# Shaping a nanobody against a sigma 54 modulation protein

The target was the sigma 54 modulation protein / S30EA ribosomal protein from Actinomycetes.

Target sequence: MLIQIGTDQAVHGDEALIRHFEVELATRLSRFSDHITRLDAHFSEETADDGQDRCCVLEARPAGRRTVAVSHHAGSVGEACRGAVHKLESVLESMYGRTDHRKGGDSIRHQDGHAGS

Starting nanobody, numbered sequentially along the chain: EVQLLESGGGEVQPGGSLRLSCAASGFSVSYSIMSWYRQAPGKQREWVSTIGLQGNTFYAESVKGRFTISRDNAKNTLYLQMSSLRAEDTAVYYCAKATILVLGRVAESDVAYWGQGTLVTVKP

Predicted complex (target, then binder):
Amino acid sequence: MLIQIGTDQAVHGDEALIRHFEVELATRLSRFSDHITRLDAHFSEETADDGQDRCCVLEARPAGRRTVAVSHHAGSVGEACRGAVHKLESVLESMYGRTDHRKGGDSIRHQDGHAGS
Amino acid sequence: EVQLLESGGGEVQPGGSLRLSCAASGFSVSYSIMSWYRQAPGKQREWVSTIGLQGNTFYAESVKGRFTISRDNAKNTLYLQMSSLRAEDTAVYYCAKATILVLGRVAESDVAYWGQGTLVTVKP
Repeated sequence: MLIQIGTDQAVHGDEALIRHFEVELATRLSRFSDHITRLDAHFSEETADDGQDRCCVLEARPAGRRTVAVSHHAGSVGEACRGAVHKLESVLESMYGRTDHRKGGDSIRHQDGHAGS
Repeated sequence: EVQLLESGGGEVQPGGSLRLSCAASGFSVSYSIMSWYRQAPGKQREWVSTIGLQGNTFYAESVKGRFTISRDNAKNTLYLQMSSLRAEDTAVYYCAKATILVLGRVAESDVAYWGQGTLVTVKP
């Protein structure tokens, strides 16, 4: 699985933290590495609501399937990354879940602890 | 504050062309999951097209080959170029900022923010 991370200029102060998340992305998503050929991540700042929004977008390219992407906003780059990873894990689990060839994605995961939604 | 403002709707003859615009503020369209939806009178809102993080594009089968989604990073604007328009394309078209894209599609429940919509009328 190829991992590529980008940032925009608005996220200058968080570069070291973003590098640490490159390793975390590889580790957290390693169980999907046989299914995912490429993972692209982008960290940015959005000022829409309160001027403190950090955004993480993850785009995964499954082998033989079309793209999956998620985004998550939080008060910090770390929280944005964790939220985006949780969303992506949920989508990939739905697509590649442990139930044989049955659709596993109809049920909403009840255990999304912090996101609420 | 995130804002999405659609424009470019109007009346057009069958077979005609129209370009919709969605001016965005408060975030970058360049690094966002952006979609167009449409809603005909008395019908459910339906997904039309999505552009992903790296500029990859996806289309509903009903519009594939006729509609083109694109964006202009300098203007922070999303576009939908519509051609070969048909009466069934008559709808209010909405710009949307999504949080999840699955296999090239965005479920309506995964839209974080909607624009106000712009009306496209294709004369019978």

All structures and binding effects described here were computed, not measured.

## The loops along the target's strands

The first step changed L to I at position 101 in CDR3, where leucine lay against target A69 and shared a backbone hydrogen bond with it. The variant was predicted to bind more weakly and was dropped. It had no reliable pose, but branching near the backbone may have disturbed that pairing.

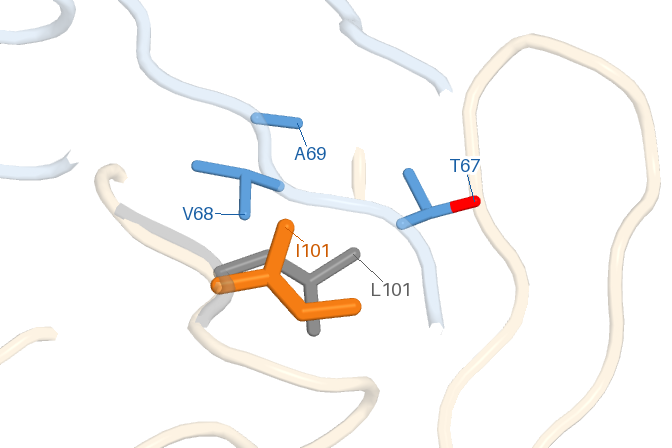
L to I at position 101 near target T67, V68 and A69, with the old side chain gray, the new one orange and target residues blue. In every panel, a dashed line is a polar contact in that particular model; the text goes by what most predictions agree on, which may be fewer bonds.

Next came L to M at position 53 in CDR2, together with L to N at position 103 in CDR3. Binder L53 touched target V57 and E59, while L103 met target R65, R66 and M95 and paired backbones with T67. Predicted to bind more tightly, this design became the parent sequence, the base for further replacements. M53 extended its reach to target D40 and H42, whereas N103 only grazed the surface. Flexible methionine may have fitted the strands better, though neither replacement was tested alone.

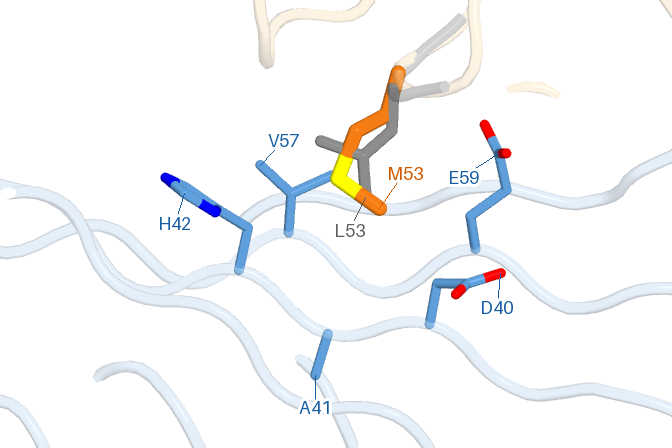
L to M at position 53, with target D40, H42, V57 and E59.

Another step combined Y to L at position 31 in CDR1 with Q to R at position 54 in CDR2. The tyrosine rested on target H42, and the glutamine on target D40 and E59. The pair was predicted to bind far more weakly. Arginine might seem suited to those acidic neighbours, but no dependable pose emerged, and either replacement could have been responsible.

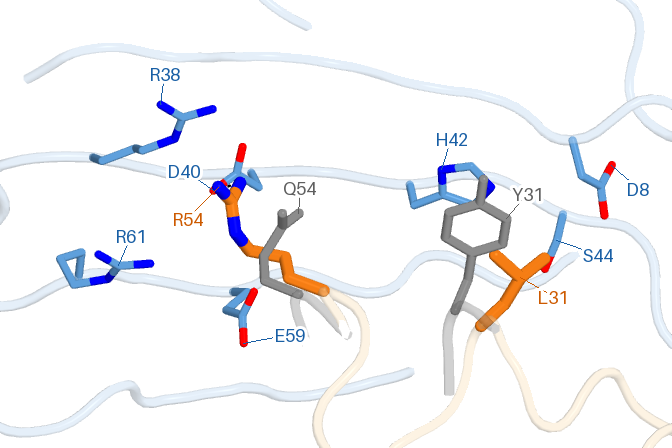
Y to L at position 31 and Q to R at position 54, with target D40, H42 and E59.

## Around the target's R66 loop

N to T at position 56 replaced a CDR2 asparagine that hydrogen-bonded to target T67. The result was predicted to bind more tightly and became the parent sequence. Threonine lost that bond and merely brushed target R61, so the contacts did not explain the gain.

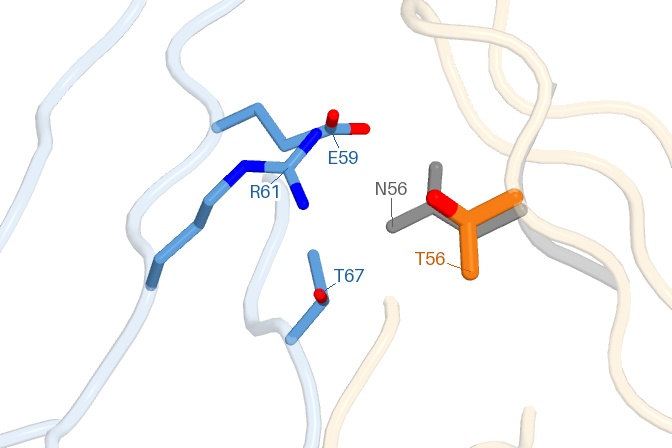
N to T at position 56, beside target E59, R61 and T67.

In CDR3, G to W at position 104 altered a residue in faint contact with target R66 and T67. This variant was predicted to bind much more weakly. It could not be placed with confidence; perhaps the loop needed glycine's small size or backbone freedom.

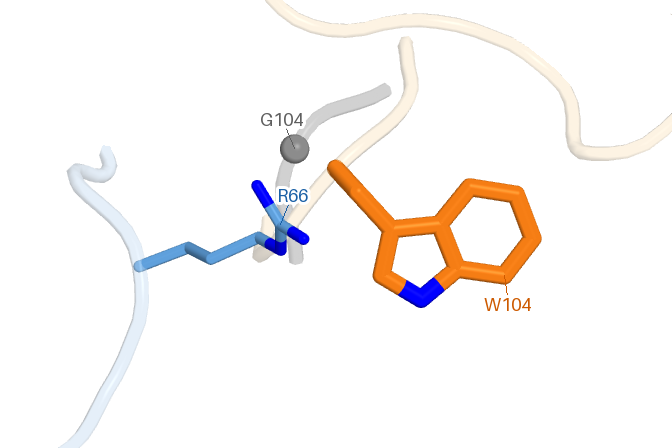
G to W at position 104, beside target R66.

Next door, N to S at position 103 shortened a side chain that skimmed target R66, T67 and M95. The serine version was predicted to bind more weakly. It gained a backbone hydrogen bond to target R66, which left the loss unexplained.

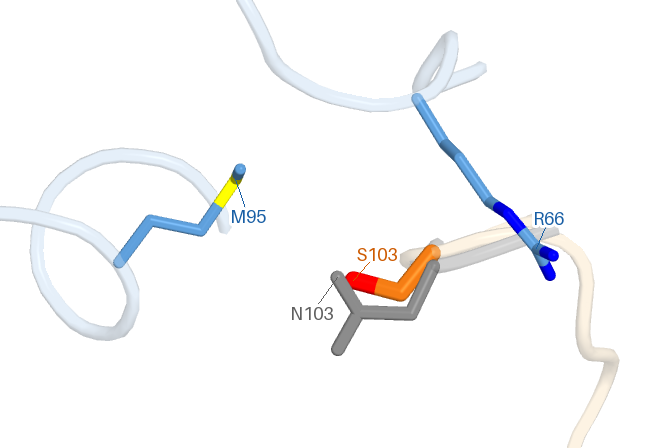
N to S at position 103, with target R66 and M95.

## The contacts with target H42 and R66

Y to Q at position 31 was then paired with G to N at position 104, changing the ring on target H42 and the glycine near target R66 and T67. Together they gave a design predicted to bind far more weakly. With no trustworthy pose, the lost ring and the lost glycine both remained possible causes.

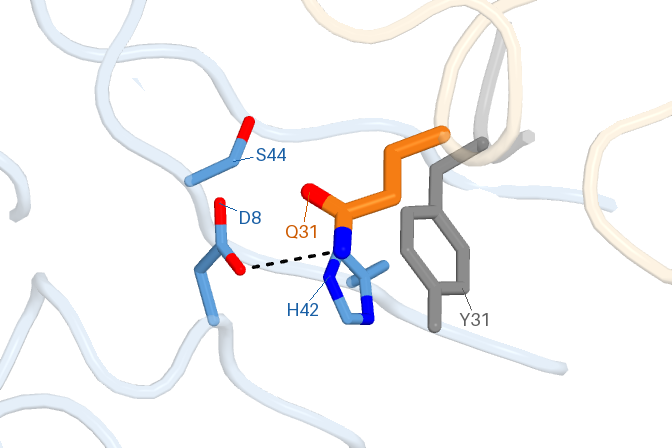
Y to Q at position 31, with target D8, H42 and S44.

On its own, Y to F at position 31 removed just the hydroxyl from the ring against target H42. Predicted binding was about the same, and the parent sequence kept tyrosine. Phenylalanine preserved the contact, suggesting that the ring mattered more than its hydroxyl.

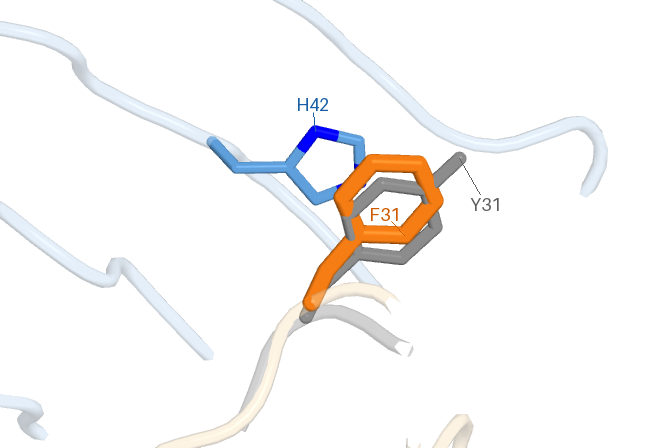
Y to F at position 31, beside target H42.

F to L at position 58 exchanged a CDR2 ring that leaned on target R66. The nanobody was now predicted to bind much more weakly. Leucine made no lasting target contact, although binder Q54 gained a hydrogen bond to target D40. A flat aromatic face probably suited arginine's positively charged group in a way that leucine could not.

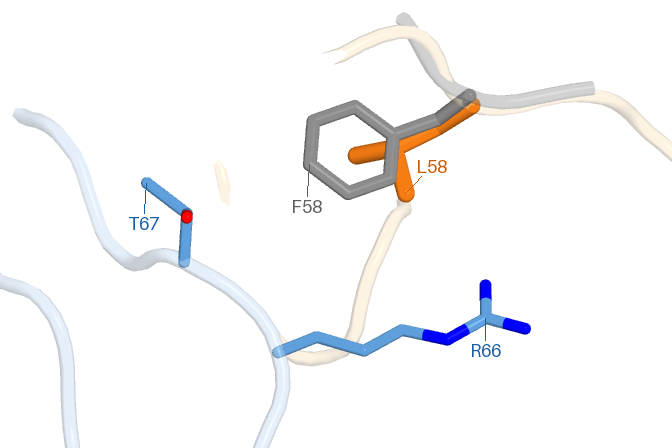
F to L at position 58, with target R66 and T67.

## The strand surface at target E59 and A69

G to T at position 52 added a side chain where CDR2 had scarcely reached target E59. This design was predicted to bind far more tightly and took over as the parent sequence. Threonine nestled against E59 and hydrogen-bonded to it, while binder M53 stopped packing there. Hydrogen bonds also appeared from binder K97 to target H73, and through backbone atoms from binder A98 to target S71 and binder N103 to target R66. The small hydroxyl-bearing side chain probably filled a gap beside the carboxylate and helped CDR3 settle.

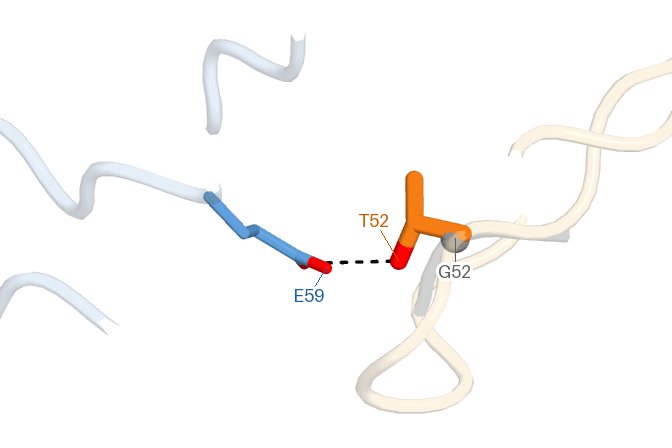
G to T at position 52, beside target E59.

In CDR1, I to V at position 33 trimmed a side chain that covered target A69 and V70. The variant was predicted to bind far more weakly. Valine hardly reached A69, and binder A98 lost its bond to target S71, though binder Q54 gained bonds to target D40 and R61. Isoleucine's extra carbon appeared necessary for close hydrophobic packing.

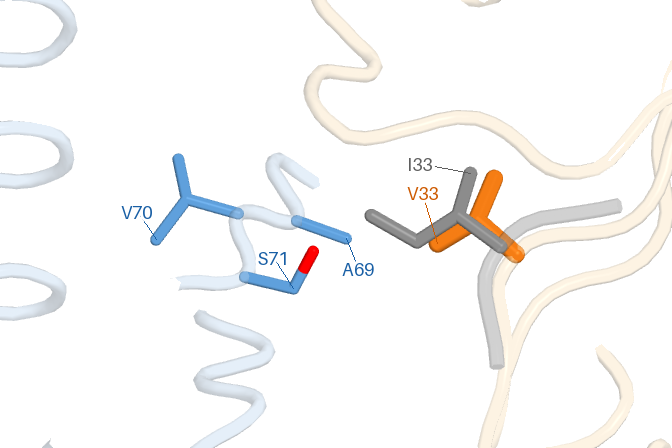
I to V at position 33, with target A69, V70 and S71.

## The target's charged loop residues

The next step joined F to L at position 58 with K to D at position 97 in CDR3. The phenylalanine lay on target R66; the lysine formed a salt bridge with target E46 and a hydrogen bond with target H73. The combination was predicted to bind much more weakly. L58 again lacked a stable contact, and D97 put negative charge near E46. Repulsion was plausible, but its share was unclear because the leucine alone had already been costly.

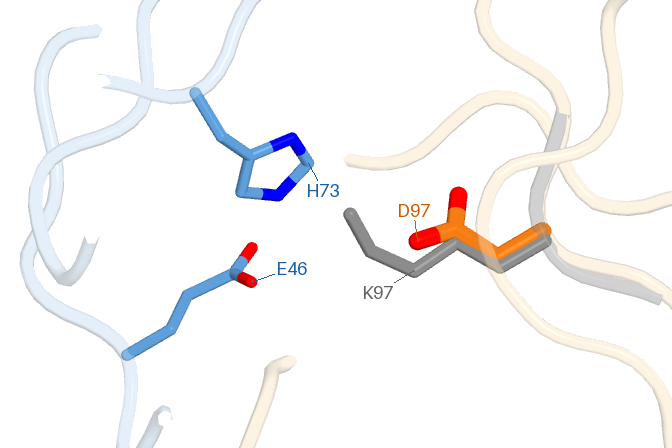
K to D at position 97, with target E46 and H73.

## Across CDR1 and CDR2

Y to F at position 31 was tried again, now with binder T52 present and the tyrosine still against target H42. Once more, predicted binding hardly moved and tyrosine stayed. The phenylalanine ring held the same contact, so the hydroxyl again seemed dispensable.

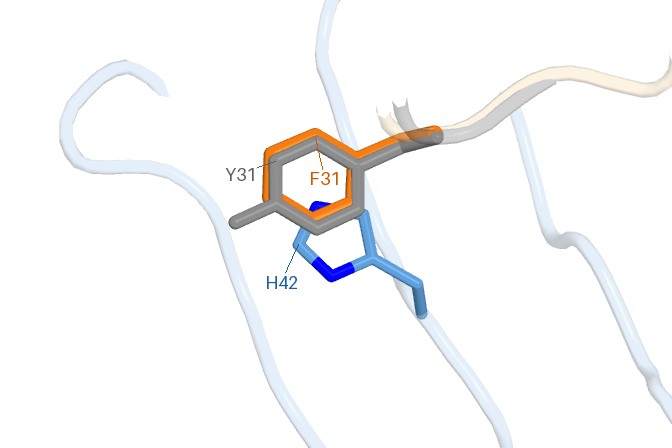
Y to F at position 31, with target H42.

T to P at position 56 replaced a residue lightly touching target E59 and T67. The variant was predicted to bind about as tightly and was not kept. Proline made similarly faint contacts, binder T52 shifted its packing from target E59 to A69, and binder N103 lost its bond to target R66. A hydroxyl at position 56 was apparently unnecessary.

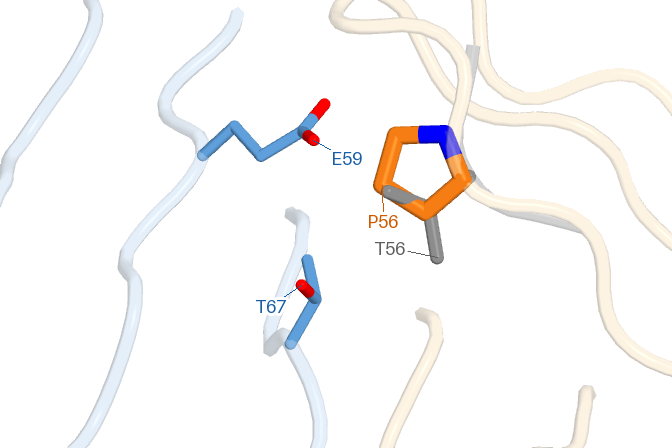
T to P at position 56, near target E59 and T67.

S to T at position 28 enlarged a CDR1 residue with no consistent target contact. Predicted binding was essentially unchanged, so serine remained. Threonine also stayed clear of the target, which probably explained the indifference.

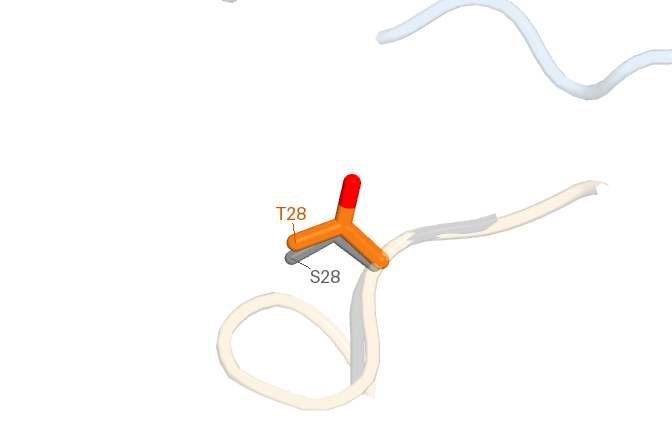
S to T at position 28, with no target residue close enough to draw.

## CDR3 beside target V70

I to W at position 100 put a large ring where isoleucine sat against target V70. This design was predicted to bind far more weakly. Tryptophan kept that contact and reached target K87, V91 and H114. Binder Q54 and T56 gained contacts too, but binder A98 lost its backbone bond to target S71. The bulk may have pushed CDR3 out of its close fit along the strand.

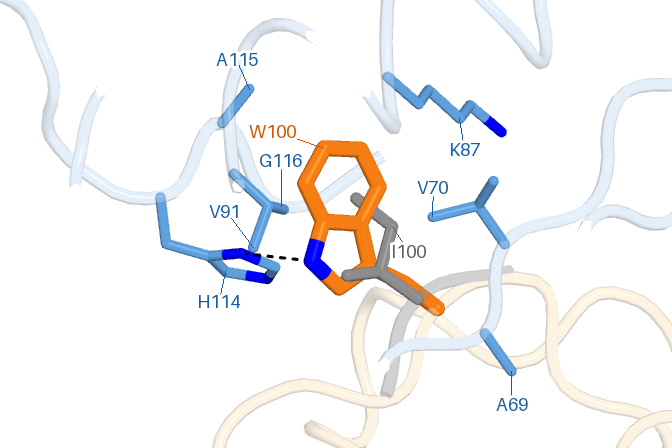
I to W at position 100, with target V70, K87, V91 and H114.

## The whole interface

The best design carried G to T at position 52, L to M at position 53, N to T at position 56 and L to N at position 103. It was predicted to bind far more tightly than the start, with a confidently modelled interface.

Final sequence: EVQLLESGGGEVQPGGSLRLSCAASGFSVSYSIMSWYRQAPGKQREWVSTITMQGTTFYAESVKGRFTISRDNAKNTLYLQMSSLRAEDTAVYYCAKATILVNGRVAESDVAYWGQGTLVTVKP

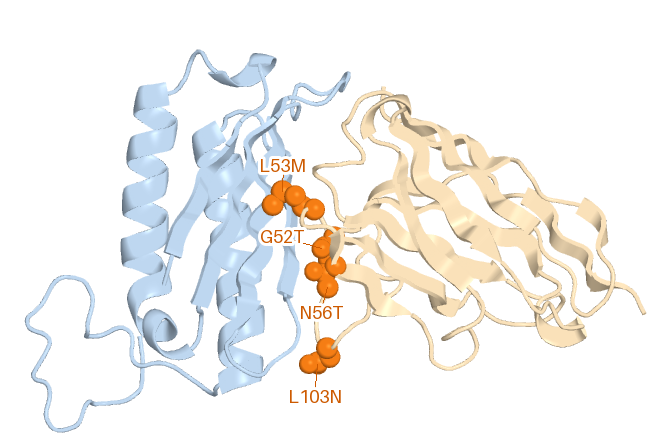
The final complex, with the target pale blue, the binder pale orange and side chains that differ from the start as orange spheres.

The predictions favored a binder whose CDR3 ran along the target's strand, with T99 and L101 pairing backbones with target S71 and A69. Nearby hydrophobic side chains needed a precise fit: isoleucine over valine at 33, isoleucine over tryptophan at 100, and leucine over isoleucine at 101.

In CDR2, they favored threonine at 52 to engage target E59, an aromatic ring at 58 against target R66, and threonine or proline over asparagine at 56. Methionine at 53 and asparagine at 103 were favored as a pair, and serine at 103 fared worse. Either tyrosine or phenylalanine served at 31 against target H42, and lysine at 97 complemented target E46.

The predictions argued against bulk in place of glycine at 104 and, less certainly, against losing the ring at 31 or placing an acid at 97. Extra contacts alone did not ensure tighter predicted binding; side chains whose size and chemistry matched their patch of the target fared best.